Side-chain preferences of a nanobody modeled against a Deinococcus Rieske domain

A protein surface made largely of glycine-rich loops offers few side chains to grip, so a binder must rely on close shape matching and on hydrogen bonds to exposed backbone. The site examined here, on a Rieske domain-containing protein from Deinococcus, posed that problem. The binder was a 119-residue nanobody (VHH), altered in successive trials. All structures and changes in binding were computed, not measured.

Target sequence: MNETNTNRRHFLKLTAATGAAVGLASTVGRAGAQAAASPAKPGDLLIYQDGAKKGQPVKLADLKVGVAVWAAVADPATKQPRDAAKGGVVIVKLASGKVKASSKPNALGDVVAYSALCTHQGCPTKEIGSLGQGKGNIICTCHGSIFDPGDNAKVLGGPAPRRLAALPLKKDDSGQLVAKAAFTGKVGS

Starting nanobody sequence: QVQLVESGGGLVQAGGSLRLSCAASGIISSINNMGWYRQAPGKERELVAGIILKGGSTYYADSVKGRFTISRDNAKNTVYLQMNSLKPEDTAVYYCAALIMGPGVYYYWGQGTQVTVSS

Computed backbone of the complex, before any changes:
């Protein structure tokens, strides 16, 4: 029973993969799309990647306006970061009224999250600038790209060719931030 | 602390070419990127092209790729924008920019040079 059931599942997976030879393009396309488009899954937990709270779930109540949080996107059961979501996200709580219409579908109130991989060359976009045209905006520390966190991370300057992909947010029953959906576009370069 | 002087703007017919120049002076060792932005009447200032001084990598707005080329003369701290196949929608004031990174991102701007492309 168990051997036959295991072999049938193994053959069914191989048969489904072989039977999905008609869908091999969809499997290859899905793998390619996942690598290019959106590595996160709904319900994924956001976990601090640095600081005193490293390894802890990010709670909505702990966020401060204008203070960026760099977080991993992690499997909620294992708390292991997803490989395809490397770089994680930058989480920003904006002042009241600063989340524009383009960001509202992905925001949790005044809180937004974006990929922390710059669309130029994949450098970290995990900080809010404190000076110049970067003040209050997400900055890339490699080549000076600037992204508007209130306007769907659109590029304000520098070499980045595209906005940062948004991670749609919700909170769970414990007040922890979780992904509501996959990233809204291509992550990184 | 950085001075930027643009030159080379003017009036040109559609399909024509212009070459803009931007000379940097002052405390130029801290400049990370140089580039060009433009602003048409009633529009926001937008990126045109840039060059990362370390390594020489270039970047372009989609609207100008294949038509515009940014380059630099390392010896003169000067960047150039070769603008070919000009269109009326390229009409704008073109600003040279020097980008300095720190706890933020800070731009120095030139005074701008007018480019007008007639039909």
């Amino acid at each position: 029973m168990n051997e036959t059931n295991t072999n049938r599942r193994h053959f069914l997976k191989l048969t489904a993969a072989t039977g999905a030879a008609v869908g091999l393009a969809s499997t290859v396309g899905r793998a390619g799309a996942q690598a290019a488009a959106s590595p996160a899954k709904p319900g994924d937990l956001l976990i601090y990647q640095d600081g005193a709270k490293k390894g802890q779930p990010v709670k909505l109540a702990d966020l401060k306006v204008g203070v960026a949080v760099w977080a991993a996107v992690a499997d909620p059961a294992t708390k292991q970061p997803r490989d395809a979501a490397k770089g994680g996200v930058v989480i920003v709580k904006l002042a009241s009224g600063k989340v524009k219409a383009s960001s509202k579908p992905n925001a949790l109130g005044d809180v937004v999250a974006y990929s922390a991989l710059c669309t130029h060359q994949g450098c970290p976009t995990k900080e809010i600038g404190s000076l110049g045209q970067g003040k209050g905006n997400i900055i890339c520390t490699c080549h000076g790209s600037i992204f508007d966190p209130g306007d769907n991370a659109k590029v304000l300057g520098g070499p980045a060719p595209r906005r940062l992909a948004a991670l749609p947010l919700k909170k769970d029953d414990s007040g922890q931030l979780v992904a509501k959906a996959a990233f809204t576009g291509k992550v990184g370069s | 602390q950085v001075q930027l002087v643009e030159s080379g703007g003017g009036l040109v017919q559609a399909g024509g070419s212009l070459r803009l120049s931007c000379a940097a002076s002052g405390i130029i060792s801290s400049i990370n990127n140089m580039g060009w932005y433009r602003q048409a009447p009633g529009k926001e200032r937008e990126l045109v092209a840039g060059i990362i001084l370390k390594g020489g990598s270039t970047y372009y707005a989609d609207s100008v790729k294949g038509r515009f080329t940014i380059s630099r003369d390392n010896a003169k701290n000067t960047v150039y924008l070769q603008m070919n196949s000009l269109k009326p929608e390229d009409t704008a004031v073109y600003y040279c920019a020097a980008l300095i990174m720190g706890p933020g991102v800070y731009y120095y701007w030139g005074q701008g040079t007018q480019v007008t492309v007639s039909s």

Residues were numbered sequentially along each chain, without an antibody numbering scheme. In the starting model, the nanobody's third binding loop, CDR3, lay against the target's S130–G134 loop and I139–I146 segment. Nanobody N33 (CDR1) and I52 (CDR2) met target H143, while Y59 (CDR2) and Y37 (framework) reached target G158. Each trial was compared with the parent sequence, meaning the best design up to that point. All substitutions were in the nanobody.

With P103S and Y107L in place in CDR3, the nanobody was predicted to outbind the parent sequence in trial 1. P103 had hydrogen-bonded through its backbone to target S130 and packed against L131, whereas serine only grazed L131. L107 kept the backbone hydrogen bond and packing with target Q133, but lacked the tyrosine's contact with I146 and its hydrogen bond to the G158 backbone. Nanobody Y106 gained contact with target L131. These mostly lost contacts did not explain the improvement, and neither substitution could be credited alone. Both were carried forward.

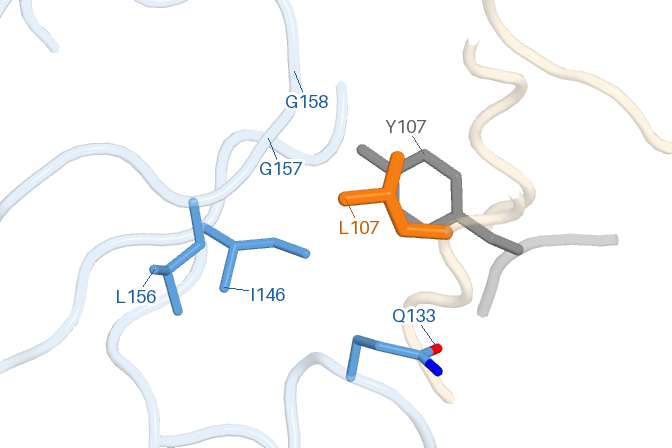
Y107L near target Q133, I146 and L156–G158, with the old side chain in gray, the new one in orange and target residues in blue. Here and below, any dashes link polar atoms that lie close in one sampled model; the description keeps to bonds found in a majority of the models.

When G104I was modeled in trial 2, the complex was strongly destabilized. The CDR3 glycine had only brushed target L131, and the variant could not be placed reliably on the target. Glycine permits backbone angles that a branched residue disfavors, so it may have served the shape of the loop. G104 was retained.

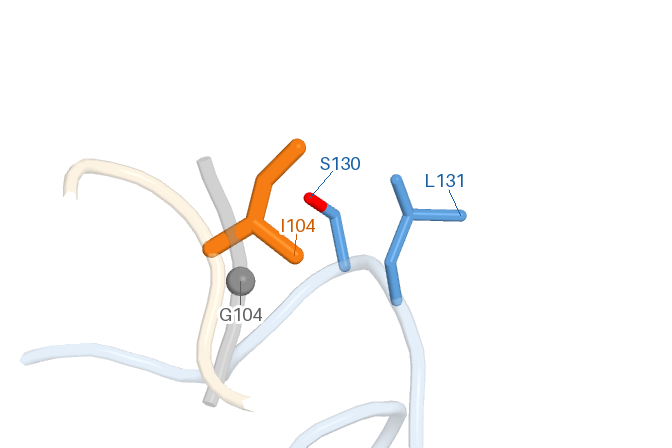
G104I beside target S130 and L131.

Trial 3 assessed M101K in CDR3, and predicted binding was far weaker than that of the parent sequence. Methionine had packed along target T141, C142, H143 and G144, and lysine kept all but T141. Nanobody N32 gained a hydrogen bond to the target H143 backbone, and E44 came near the like-charged target D151. A plausible cause of the decline was the cost of placing a charge against this stretch without a partner. The substitution was discarded.

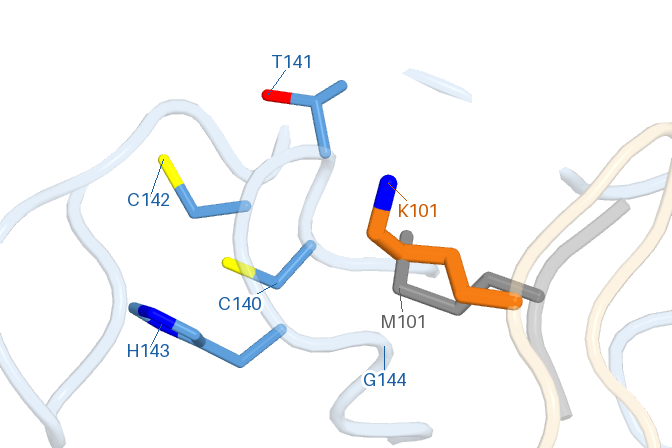
M101K alongside target C140–G144.

Predicted binding after V105G, in trial 4, was much worse than that of the parent sequence. This CDR3 valine had formed backbone-to-backbone hydrogen bonds with target Q133 and G134 and packed against I139, G144 and I146. The variant yielded no dependable bound structure. Removing the side chain probably left a hydrophobic patch uncovered and loosened the loop, and valine was kept.

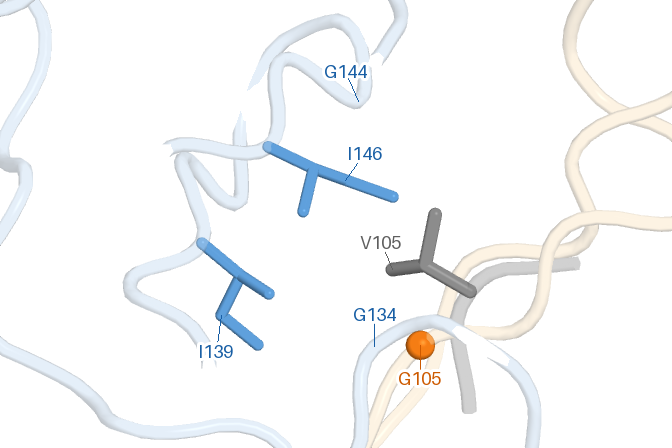
V105G with target G134, I139, G144 and I146.

For N33S in CDR1, tested in trial 5, computed binding became worse. Asparagine had hydrogen-bonded to the backbone of target H143, but serine, probably too short to reach, made no consistent target contact. Nanobody E44 again approached target D151. The parent sequence stood.

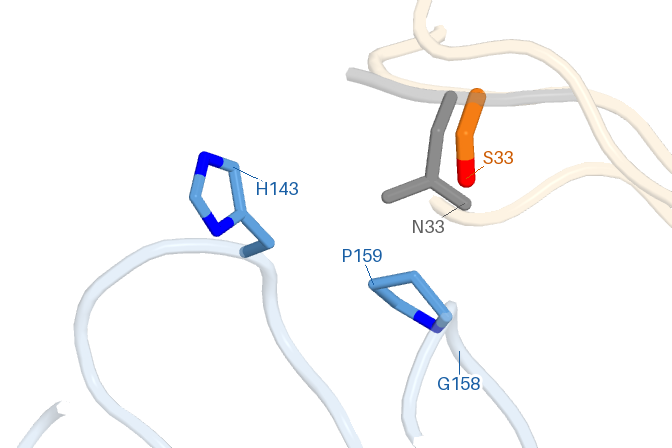
N33S near target H143, G158 and P159.

Following L107F in trial 6, the modeled complex showed severely impaired binding. Phenylalanine packed against target I146 and G157 as well as Q133, but the backbone hydrogen bond to Q133 disappeared. The rigid ring may have displaced the nanobody's main chain, at a cost that the extra packing did not repay. Leucine was retained.

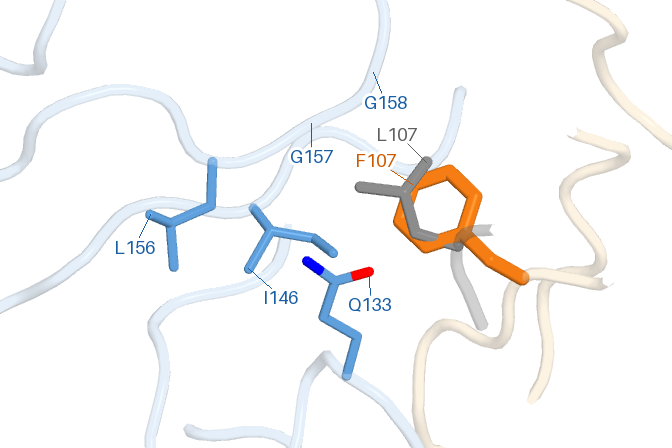
L107F among target Q133, I146 and L156–G158.

With L99M and L107F together in CDR3, the nanobody was predicted to underperform the parent sequence in trial 7. M99 kept leucine's contact with target G144 and extended to G158. F107 packed as in trial 6, this time with the Q133 hydrogen bond intact. The deficit was smaller than with L107F alone, suggesting that methionine partly accommodated the ring, but also that keeping this bond was not sufficient. Neither substitution was adopted.

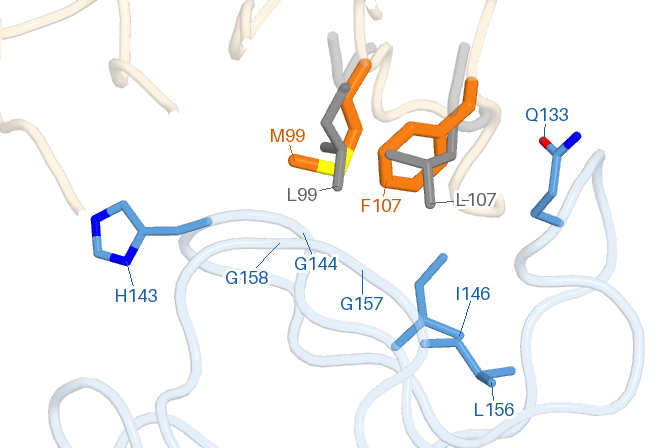
L107F and L99M with target Q133, H143, G144, I146 and L156–G158.

When I52F was modeled in CDR2 in trial 8, the complex was stabilized. Isoleucine had packed only against target H143, whereas phenylalanine also reached H120 and P159. Aromatic rings sit well against histidine and proline, which probably contributed to the gain. In the framework, L47 met target P161, and E44 exchanged a salt bridge with target K154 for one with R163 while nearing D151. Nanobody V105 lost contact with target I139, and N33 lost its bond to H143, which was evidently dispensable in this setting. I52F entered the parent sequence.

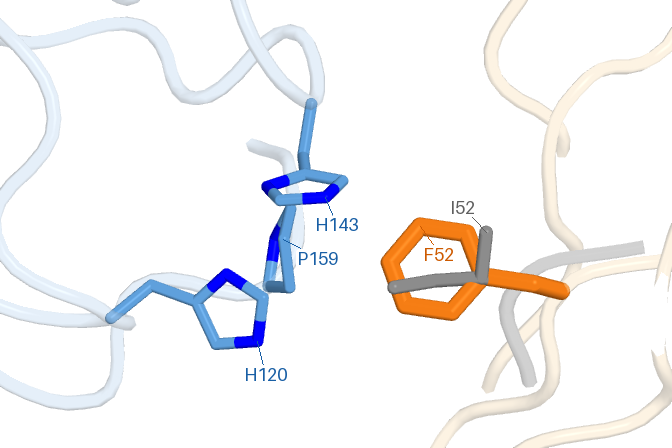
I52F with target H120, H143 and P159.

Trial 9 combined F52W, Y106F and L107I, and predicted binding was far weaker than that of the parent sequence. Tryptophan retained target H143 but lost H120 and P159, suggesting a poorer fit for the larger ring. F106 packed against target L131 and G132 as tyrosine had. In this parent, L107 touched target Q133, I146 and G157; isoleucine lost the Q133 packing but kept the backbone hydrogen bond. Nanobody Y37 lost contact with target G157, and E44 moved away from D151. The decline could not be assigned to any one substitution, and all were discarded.

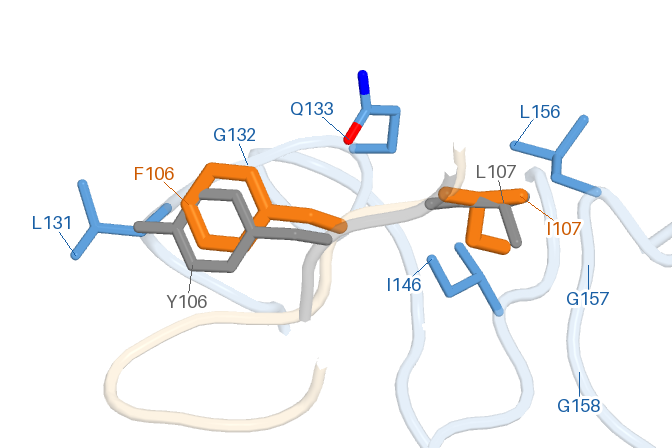
L107I and Y106F near target L131–Q133, I146 and L156–G158.

Computed binding after L107M, in trial 10, fell far below that of the parent sequence. Methionine touched only target G157, giving up leucine's hydrogen bond to Q133 and its packing against Q133 and I146. Nanobody L47 also lost target P161. The flexible, unbranched chain apparently filled this space less well, and leucine remained.

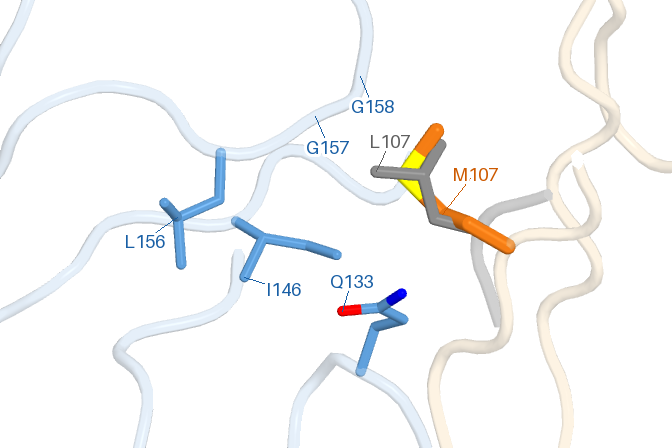
L107M among target Q133, I146 and L156–G158.

For Y106K in trial 11, predicted binding became much worse. The CDR3 tyrosine had rested on target L131 and G132, and no reliable binding orientation emerged for the variant. A flexible, charged chain was probably a poor replacement for a flat ring lying over a glycine. The substitution was rejected.

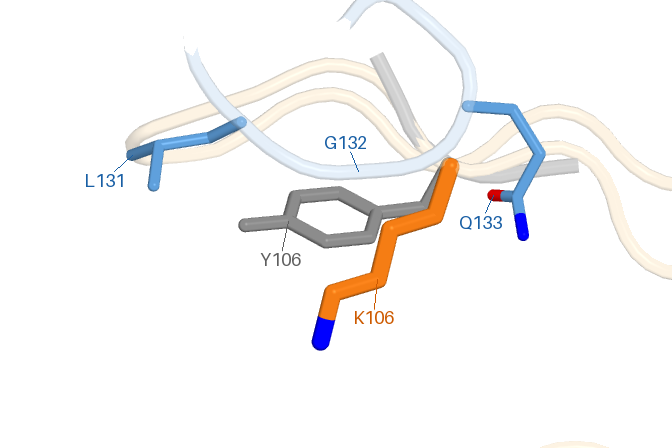
Y106K near target L131, G132 and Q133, with the variant laid onto the earlier design's pose.

Following V105F in trial 12, the modeled complex showed improved binding. Phenylalanine kept valine's contacts with target G144 and I146 and added I139, C140 and T141. Its backbone hydrogen bonds went to target L131 and Q133 instead of Q133 and G134. Together with the glycine result, this suggested that the patch rewarded fuller hydrophobic coverage. V105F was carried forward.

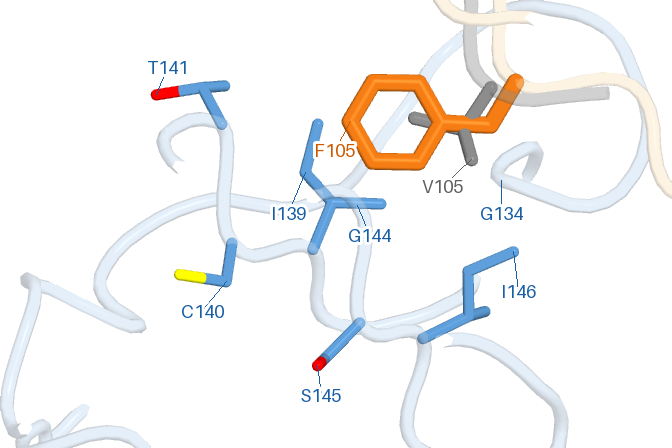
V105F with target G134, I139–T141 and G144–I146.

With M101F, S103T and F105Y in place, the nanobody was predicted to outbind the parent sequence in trial 13. F101 packed against target C142, H143 and G144, where methionine in this parent had touched T141, H143 and G144. Lysine had made the same contacts as F101, which pointed to its charge, more than the loss of T141, as the earlier problem. T103 grazed target S130 as well as L131. Y105 kept the backbone bonds and the packing against target I139, G144 and I146, traded packing on C140 and T141 for G134, and hydrogen-bonded to the C140 backbone, presumably through its hydroxyl. Nanobody L107 shifted its packing from target Q133 to I146. The individual contributions were not separable, and all three substitutions were kept.

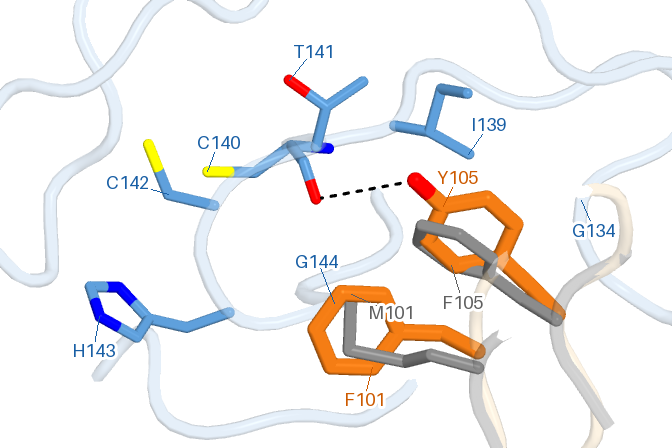
F105Y and M101F with target G134 and I139–G144.

When Y106T was modeled in trial 14, the complex was greatly destabilized. Tyrosine had covered target G132, whereas threonine made only glancing contact with Q133. Framework R45 also lost a hydrogen bond to the target L156 backbone. As with lysine, loss of the ring was a likely cause, and Y106 stayed.

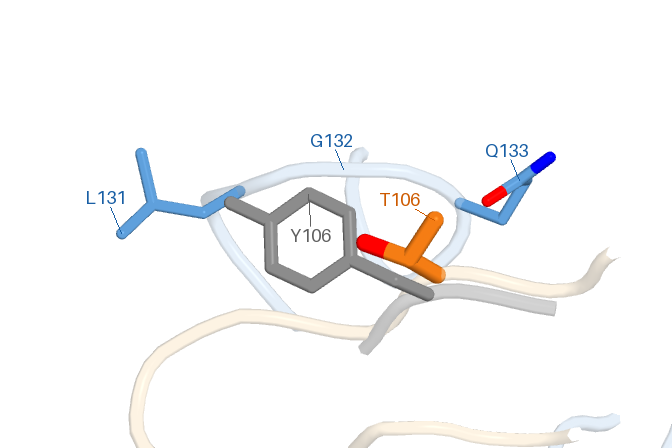
Y106T beside target L131, G132 and Q133.

Trial 15 assessed Y59F in CDR2, and predicted binding was about on par with that of the parent sequence. Both rings packed against target P159, so the hydroxyl appeared to contribute little. The parent sequence was left unchanged.

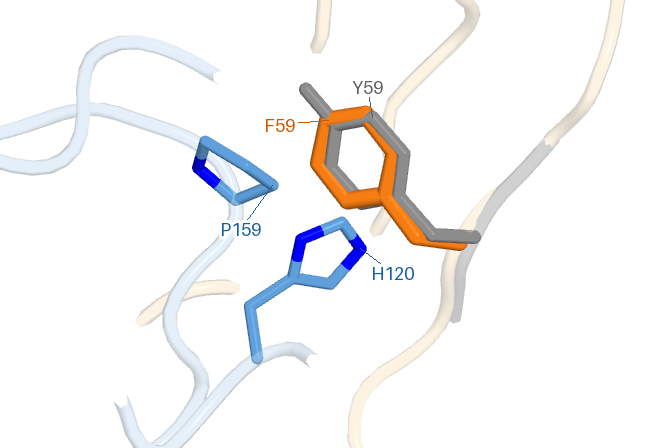
Y59F near target H120 and P159.

The best design overall came from trial 13 and differed from the start by I52F, M101F, P103T, V105Y and Y107L. Its predicted binding was far better than that of the starting nanobody, and its interface was modeled with confidence.

Final nanobody sequence: QVQLVESGGGLVQAGGSLRLSCAASGIISSINNMGWYRQAPGKERELVAGIFLKGGSTYYADSVKGRFTISRDNAKNTVYLQMNSLKPEDTAVYYCAALIFGTGYYLYWGQGTQVTVSS

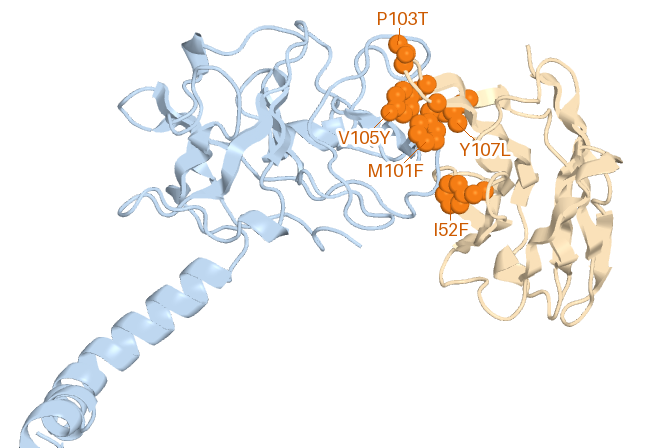
The whole final complex, with the target in pale blue, the nanobody in pale orange and side chains that differ from the start as orange spheres.

Overall, the predictions favored aromatic side chains laid against the target's loops, supported by hydrogen bonds to its backbone. Nanobody position 105 favored a ring over target I139, G144 and I146, with tyrosine also reaching the C140 backbone. Position 52 favored phenylalanine against target H120, H143 and P159, and position 106 favored keeping its ring over G132. Position 101 suited an uncharged, hydrophobic residue along target C142–G144, and position 107 did best with leucine, its backbone bonded to target Q133. Either tyrosine or phenylalanine served at 59. Around these, nanobody L99 packed on target G144 and L47 on P161, Y37 and R45 bonded to the backbones of G158 and L156, and E44 paired with R163, although none of these was varied alone. The predictions disfavored lysine at 101 or 106, threonine at 106, glycine at 105, isoleucine in place of G104, serine in place of N33, and phenylalanine or methionine at 107.